Scientist: The target is ferrous iron transport protein A from Methanocorpusculum, possibly just one domain of it, and the design is a 76-residue minibinder.

Target: MQMTSQSVALDCIPCGSQATVVSLRHGAEITRRLLELGVTRGTHLTVLGKAPLGDPMFVRIRGCQIAMRIAEAGQISVVKDGVWTLAAVPAGHTVRVTEVLPDTGITSRLLELGVTKGSSIRILGAAPLGDPMTISVRGCQFAIRRHEAENILVELAA

Starting binder: GSPDYRMILEVPEEGSNNKYRGRAFISFEGKESELLMEFKNLPIKSEKELFKVMAKAWNKAEKKAEKEYEKYLKEQ

This is the structural model for those sequences.
């Protein structure tokens, strides 16, 4: 399967996904506000979700949580960064943890392995049925079960 | 449909534990954004509560924005 970077509107990015800003609509007043926050071409963001009625949309950018209308998010062009569950990443790739989803039993074990937001993980392989997976964290090799890896959101490194 | 004004709500992660500031800005077509509303002690204790608290703050800001828009229209 081909992974292709393509420019899309921010409001099309799924919850939990990361994206990189390509452009902001010139002359828009809300665009000026985002520029003052340091949101420019090349700025990374994470989509946090949408309010229960589907509007506004929530994003995290440069340490700030921002709510904006879906219509305004639609004026921001981004390239969707590949955000995967760790379980979906093929061997040979290096990824960075963007979020560890809540799960009390699994969260404690992941912390012991050094799997936290910002950690780098290299996928070394998986058993024939896809469980467990072998990963490398900080130079140490671990086996991780598929259901544990499904709770880890990652971005593919270049 | 869409309103003829734009709004954004910002909640920086800075500050003391569980006490977050929020700022909502409004901009009318052709004008620069301006501070609409400030929230000084948003009670956010977890990521789940962050969304809930922000949604409530957004709704408050939207009500004020509608009033400000009505005033703006009368001044036109």
């Amino acid at each position: 399967m081909q992974m292709t970077s393509q420019s899309v509107a921010l409001d099309c990015i799924p919850c939990g996904s990361q994206a990189t800003v390509v452009s902001l609509r010139h002359g828009a007043e809300i665009t000026r506000r985002l520029l003052e926050l340091g949101v420019t071409r090349g700025t990374h963001l994470t989509v946090l979700g949408k309010a229960p009625l589907g509007d506004p949309m929530f994003v995290r950018i440069r340490g700030c949580q921002i709510a904006m209308r879906i219509a305004e998010a639609g004026q921001i062009s981004v390239v969707k960064d590949g955000v995967w569950t760790l379980a979906a990443v093929p061997a040979g790739h290096t990824v960075r943890v963007t979020e560890v989803l809540p799960d009390t039993g699994i969260t404690s074990r992941l912390l012991e392995l050094g799997v936290t937001k910002g950690s780098s993980i290299r996928i070394l392989g998986a058993a024939p049925l896809g469980d467990p997976m072998t990963i490398s964290v900080r130079g140490c090799q671990f086996a991780i079960r598929r259901h544990e890896a499904e709770n880890i959101l990652v971005e593919l490194a270049a | 449909g869409s309103p003829d004004y734009r709004m954004i709500l910002e909640v920086p992660e800075e500050g003391s534990n569980n006490k977050y500031r929020g700022r909502a800005f409004i901009s009318f077509e052709g004008k620069e954004s301006e501070l609409l509303m400030e929230f000084k002690n948003l009670p956010i204790k977890s990521e789940k509560e962050l969304f809930k608290v922000m949604a409530k703050a957004w709704n408050k800001a939207e009500k004020k924005a509608e009033k400000e828009y009505e005033k703006y229209l009368k001044e036109q």

What is the site like?

Colleague: It includes a helical face with the target's Glu29, Ile30, Arg33 and Leu37, a strand from Cys64 to Arg69, and neighbouring Leu48, Pro56 and Phe58. All structures and binding outcomes here are computed, not measured.

Scientist: The starting design, our incumbent, has no reliable placement on the target, so its contacts are unknown. What is the expected effect of F25S, in the binder's second strand?

Colleague: It is expected to diminish binding, and the placement stays uncertain. Losing an aromatic ring may weaken the binder's fold.

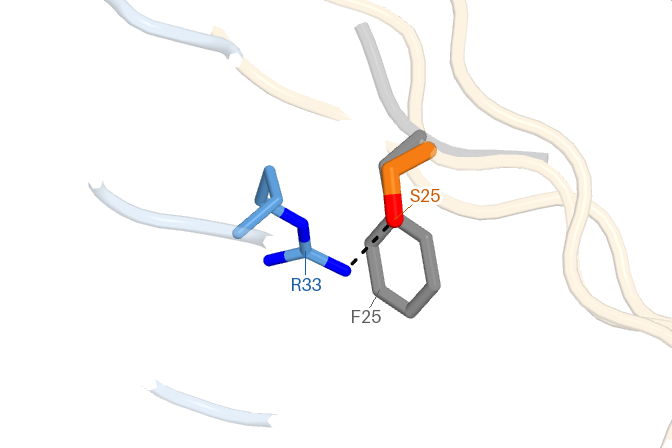
F25S near the target's Arg33, with the old side chain gray, the new one orange and target residues blue. Throughout, dashed lines are the polar contacts of just the one model drawn; the text goes by what most predictions agree on, which may be fewer bonds.

Scientist: Does V11K, in the first strand, make the binder less sticky?

Colleague: Yes, less sticky in the prediction, again without a dependable pose. Valine suits strands better than lysine, which may matter.

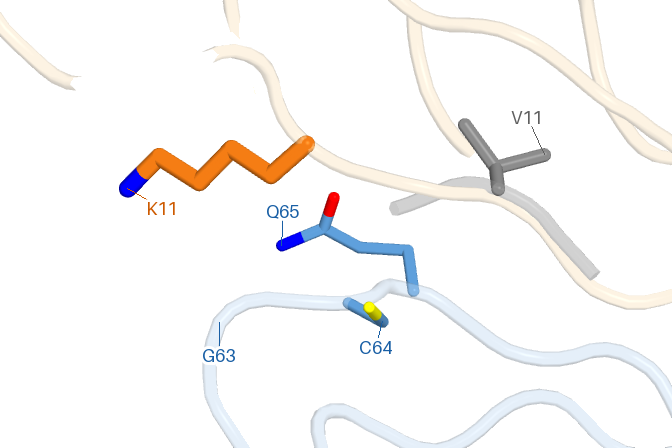
V11K near the target's Gly63, Cys64 and Gln65, with the old binder laid onto the new pose.

Scientist: Is E10R, a charge reversal in that strand, neutral?

Colleague: No, it's predicted to be detrimental. The pose remains unsettled, so repulsion from the target's arginines is only a guess.

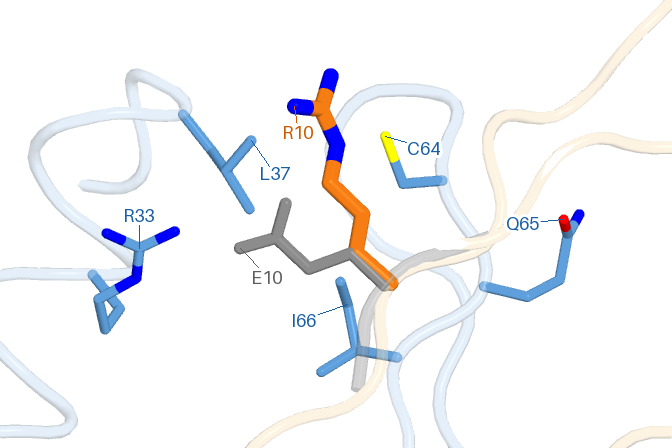
E10R near the target's Arg33, Leu37 and Ile66.

Scientist: Y5I sits in the loop before that strand. Better, worse or a tie?

Colleague: Worse, as modelled. There are still no trustworthy contacts to explain why.

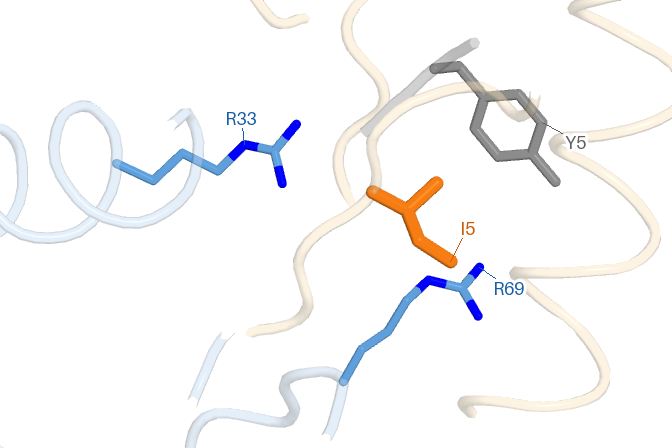
Y5I near the target's Arg33 and Arg69, with the old binder laid onto the new pose.

Scientist: What should P12K, in the first strand, do to binding?

Colleague: It is expected to enhance binding greatly, and becomes the incumbent. A credible pose appears, though the binder's Lys12 only grazes the target's Gly63, Cys64 and Gln65. Proline restricts the backbone and lacks an amide hydrogen, so removing it may free this strand to pair with the target's.

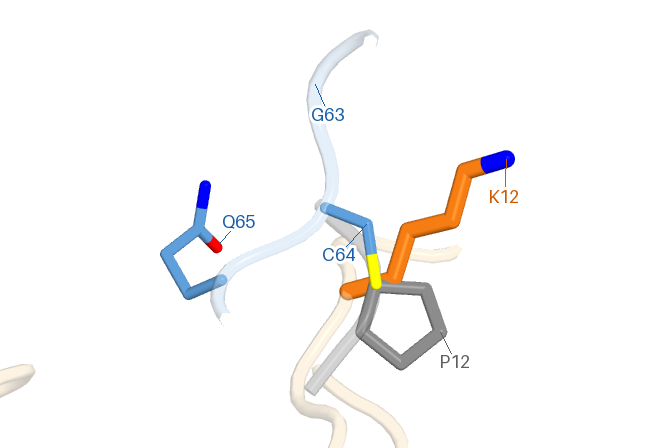
P12K beside the target's Gly63, Cys64 and Gln65.

Scientist: Now I8E, V11L and E29D. The binder's Ile8 rests against the target's Ile30, Arg33 and Ile66, its Val11 makes a backbone hydrogen bond with the target's Gln65, and its loop residue Glu29 brushes the target's Glu29. Is this variant less sticky?

Colleague: Yes, far less by prediction. The binder's Leu11 keeps the backbone bond and Asp29 has no lasting contact. Its Glu8 forms a salt bridge with the target's Arg33 but loses both isoleucines. A charge in that greasy spot is a plausible cause, though the replacements aren't separated.

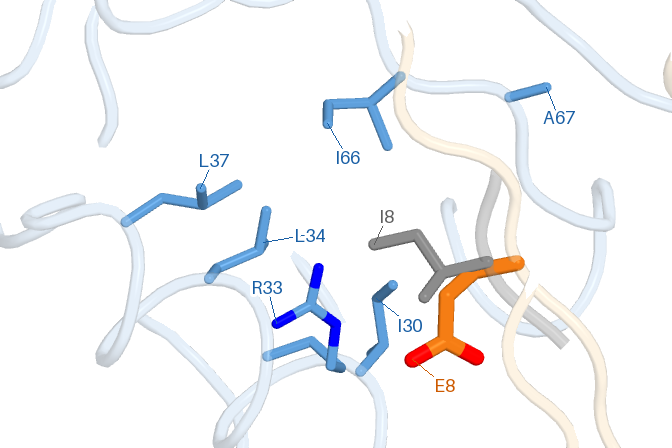
I8E among the target's Ile30, Arg33 and Ile66.

Scientist: Take I8L, E32R and A55S. Besides Ile8, that changes the binder's loop residue Glu32, salt-bridged to the target's Arg32, and its helical Ala55, which skims the target's Phe58. Is the combination neutral?

Colleague: Yes, about neutral in the model, so the incumbent stays. The binder's Leu8 meets the target's Arg33, Ile66 and Met68, its Ser55 still skims Phe58, and the salt bridge is gone. Gains and losses may cancel.

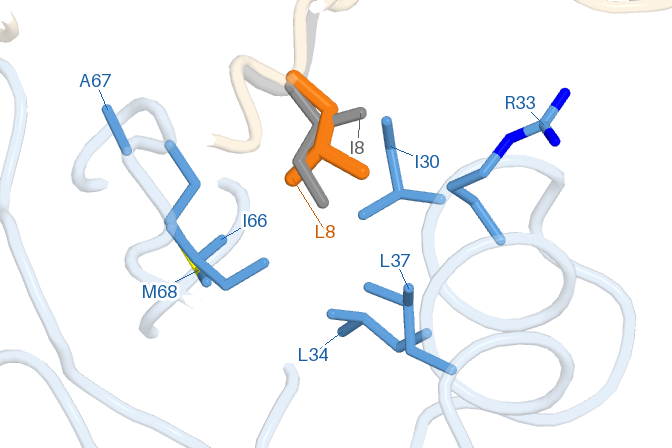
I8L near the target's Ile30, Arg33, Ile66 and Met68.

Scientist: And I8L alone, starting from the same Ile8 contacts: better, worse or a tie?

Colleague: Better, as predicted, and it is carried forward. The binder's Leu8 nestles among the target's Ile30, Arg33, Leu34 and Met68. Leucine branches farther from the backbone, which probably fits this hydrophobic patch better. The other replacements in the previous variant apparently masked that benefit.

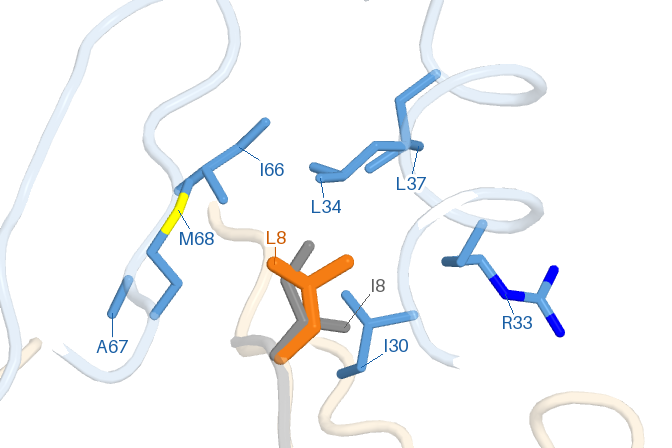
I8L among the target's Ile30, Arg33, Leu34 and Met68.

Scientist: The binder's Leu9 lies against the target's Ala67, and their backbones hydrogen-bond. What is the expected effect of L9F?

Colleague: It is expected to diminish binding sharply. The binder's Phe9 retains both interactions, so the contacts don't explain it. The ring may be too bulky.

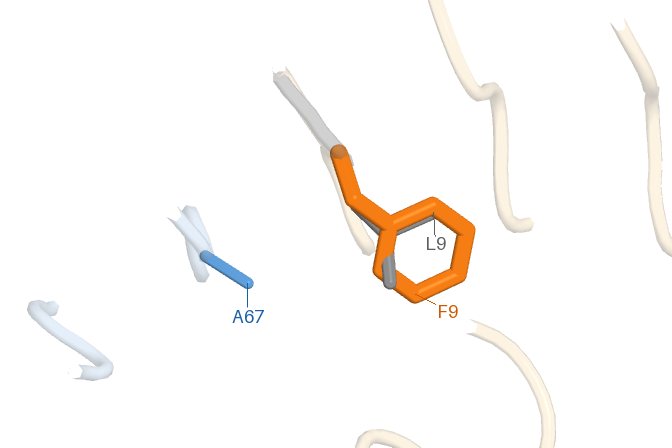
L9F beside the target's Ala67.

Scientist: The binder's Arg6, in the first strand, forms salt bridges with the target's Glu29 and Glu72 and leans on Ile30. Does R6F make it less sticky?

Colleague: No, it's predicted to be stickier, and is the new incumbent. The binder's Phe6 lies against the target's Glu29, Ile30, Arg33 and Glu72, while its Glu10 regains a salt bridge with Arg33 that I8L had cost. Covering the nonpolar parts of these side chains may be worth more than exposed ion pairs.

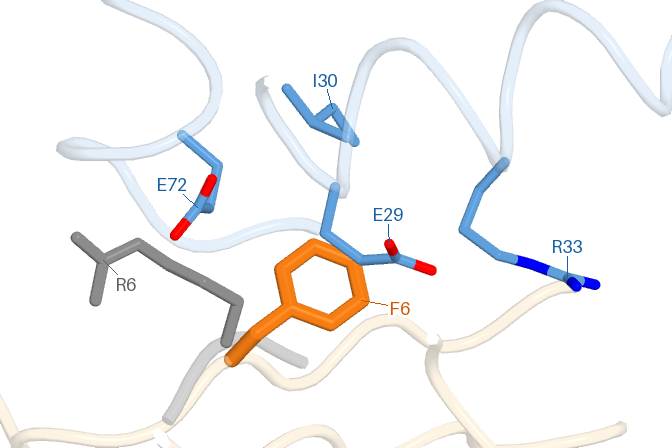
R6F among the target's Glu29, Ile30, Arg33 and Glu72.

Scientist: Trp58, in the binder's helix, spans the target's Pro56, Ala67, Met68 and Arg69. Is W58F neutral?

Colleague: No, the model finds it highly detrimental. The smaller ring reaches only the target's Pro56 and Ala67, and the binder's Leu8 also loses the target's Met68. Tryptophan's breadth seems necessary to cover this surface.

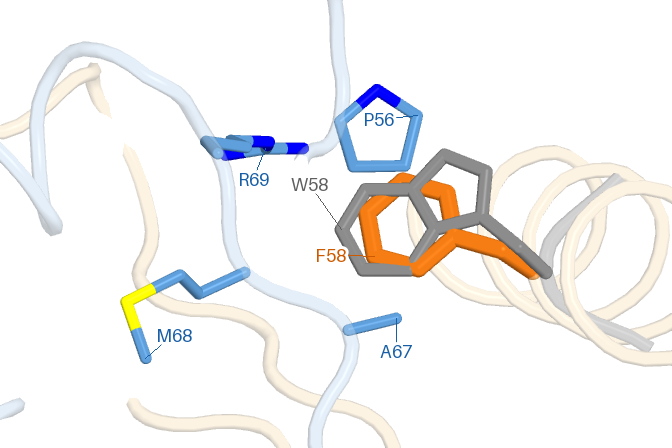
W58F near the target's Pro56, Ala67, Met68 and Arg69.

Scientist: Next are V11N, S33K and E47D. The binder's Val11 pairs with the target's Gln65, its loop residue Ser33 hydrogen-bonds to the target's Glu29, and its helical Glu47 salt-bridges the target's Arg60. Better, worse or a tie?

Colleague: Far worse, by prediction. The binder's Asn11 adds a hydrogen bond to Gln65 and Asp47 keeps the bridge, but Lys33 loses contact. Its Leu8 and Met54 also lose the target's Met68 and Ala67, respectively. Looser packing may be responsible, but no single replacement can be blamed.

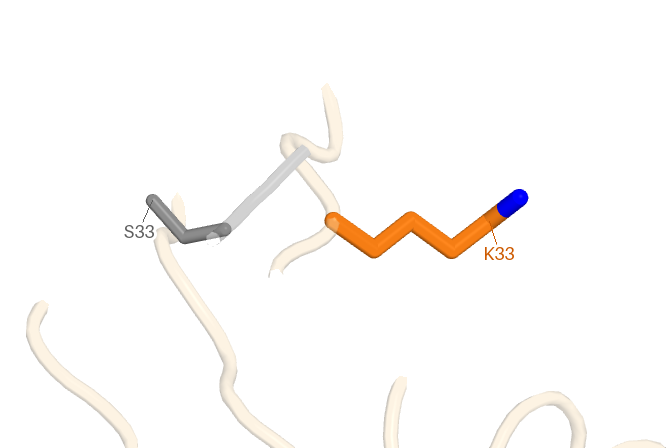
S33K, with the old binder laid onto the new pose and no target residue close enough to draw.

Scientist: What about M7Y, E10M and W58I? The binder's Met7 grazes the target's Arg69, its Glu10 bridges to the target's Arg33 and touches Leu37 and Ile66, and its Trp58 covers the patch just described.

Colleague: They are expected to diminish binding severely, and no reliable pose survives. Given W58F, losing tryptophan is a likely contributor, and losing the salt bridge may add to it.

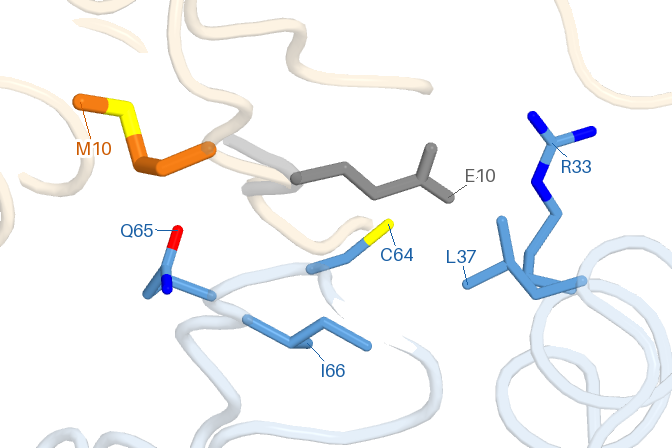
E10M near the target's Arg33, Leu37 and Ile66.

Scientist: Consider E32R, E47D and E62K. The binder's Glu32 touches the target's Arg32, while its helical Glu47 and Glu62 salt-bridge the target's Arg60 and Arg69, respectively. Less sticky?

Colleague: No, about equally sticky in the model, and the incumbent stands. The binder's Asp47 keeps its bridge, Lys62 loses contact, and its Arg32 sits near the target's Arg32 despite the like charge. These charges probably matter little because water screens them.

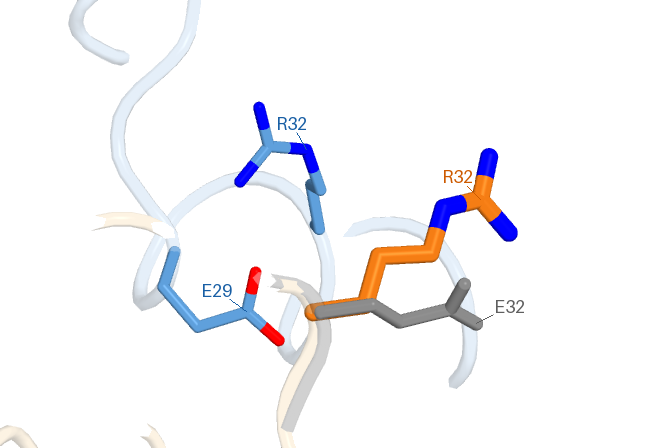
E32R near the target's Glu29 and Arg32.

Scientist: Lys64, in the binder's helix, has no persistent target contact. Is K64E neutral?

Colleague: Yes, predicted to be about neutral, and it isn't kept. The glutamate makes no lasting contact either, presumably lying outside the interface.

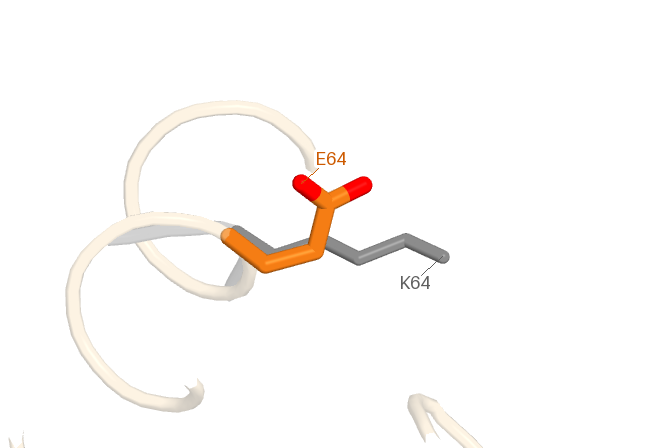
K64E, with no target residue close enough to draw.

Scientist: Now M7A, L9G and M54Q. The binder's Met7 grazes the target's Arg69, its Leu9 pairs with Ala67, and its helical Met54 sits against the target's Phe58, Gln65, Ile66 and Ala67. Better, worse or a tie?

Colleague: Far worse in the prediction, with the placement uncertain again. Glycine could loosen the pairing strand, and glutamine puts a polar group on a largely nonpolar surface. Their shares can't be separated.

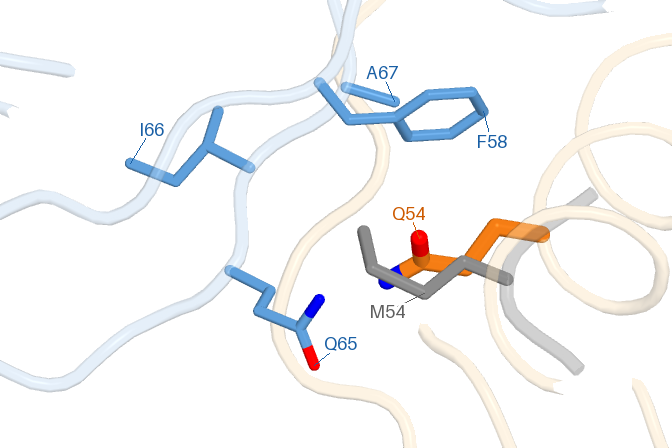
M54Q near the target's Phe58, Gln65, Ile66 and Ala67.

Scientist: What is the expected effect of S33P, given the hydrogen bonds from the binder's Ser33 to the target's Glu29?

Colleague: Essentially none is expected, so serine stays. The proline rests against the target's Glu29 and Arg33, and the backbone of the binder's Gly30 now hydrogen-bonds to the target's Glu29 and Arg32. The loop seems able to compensate.

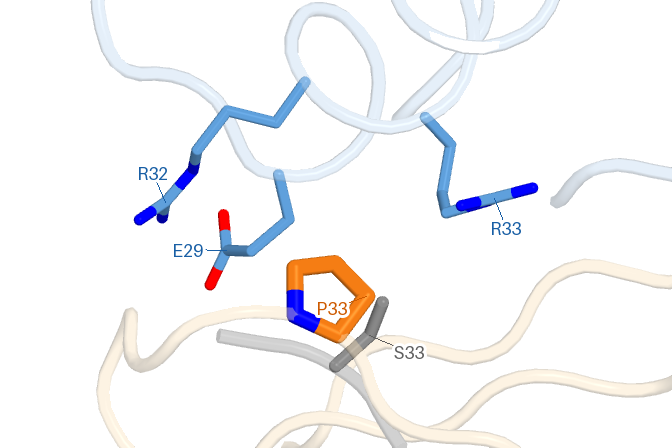
S33P near the target's Glu29, Arg32 and Arg33.

Scientist: Take F25Y, E47T and M54V. The binder's Phe25 leans on the target's Arg33, its Glu47 bridges to Arg60, and its Met54 reaches from the target's Phe58 to Ala67. Less sticky?

Colleague: Yes, much less, as modelled. The binder's Tyr25 hardly reaches Arg33, Thr47 loses the bridge, and Val54 retains only the target's Phe58. Valine looks too short to replace methionine, though all three losses could contribute.

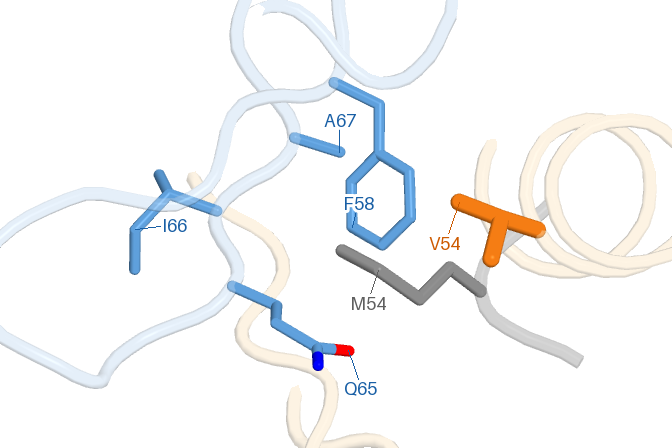
M54V near the target's Phe58, Gln65, Ile66 and Ala67.

Scientist: Then N18G, F51L and A55L. The binder's loop residue Asn18 has no stable contact. In its helix, Phe51 touches the target's Gly49 and Phe58, and Ala55 skims that same ring. Is this neutral?

Colleague: No, it's predicted to be beneficial, and all three are kept. The binder's Gly18 stays clear of the target, while Leu51 meets the target's Leu48 and Phe58, and Leu55 meets the target's Ala51 and Phe58. The leucines plausibly enclose that ring better, but no replacement is isolated.

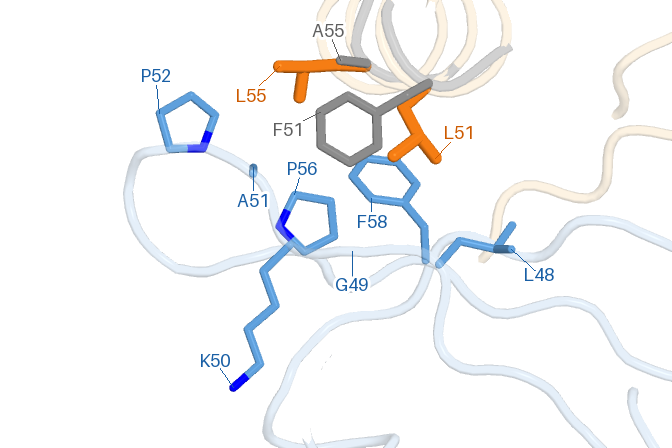
F51L and A55L near the target's Leu48, Ala51 and Phe58.

Scientist: Which design is best overall?

Colleague: That variant, carrying R6F, I8L, P12K, N18G, F51L and A55L. It has a confidently modelled interface and is predicted to bind far better than the start.

Final binder: GSPDYFMLLEVKEEGSNGKYRGRAFISFEGKESELLMEFKNLPIKSEKELLKVMLKAWNKAEKKAEKEYEKYLKEQ

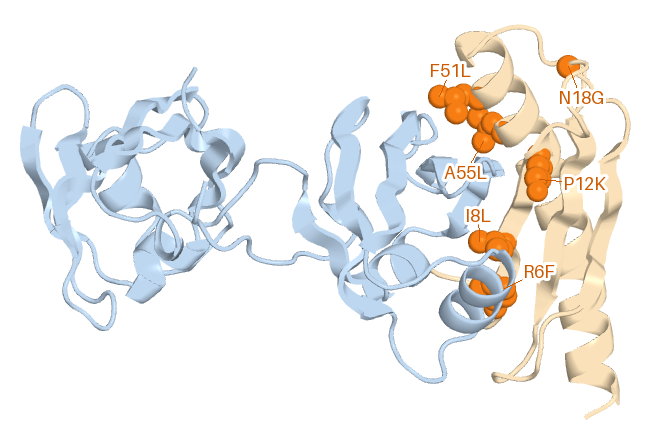
The final complex, with the target pale blue, the binder pale orange and side chains that differ from the start as orange spheres.

Scientist: So what does this target want from a binder?

Colleague: The predictions favor a strand whose backbone pairs with the target's Gln65 and Ala67 through binder positions 11 and 9, without proline at 12. They favor binder Phe6 and Leu8 over the patch around the target's Ile30, with Glu10 beside the target's Arg33. From the binder's helix, they favor broad Trp58 across the target's Pro56 and Ala67 to Arg69 and, less certainly, long Met54 and leucines at 51 and 55 around the target's Phe58.

They argue against phenylalanine at binder position 9 and a smaller side chain at 58, and, from combined replacements only, against a charge at 8 or a short or polar residue at 54. Charge changes at binder positions 32, 62 and 64 seem to offer little.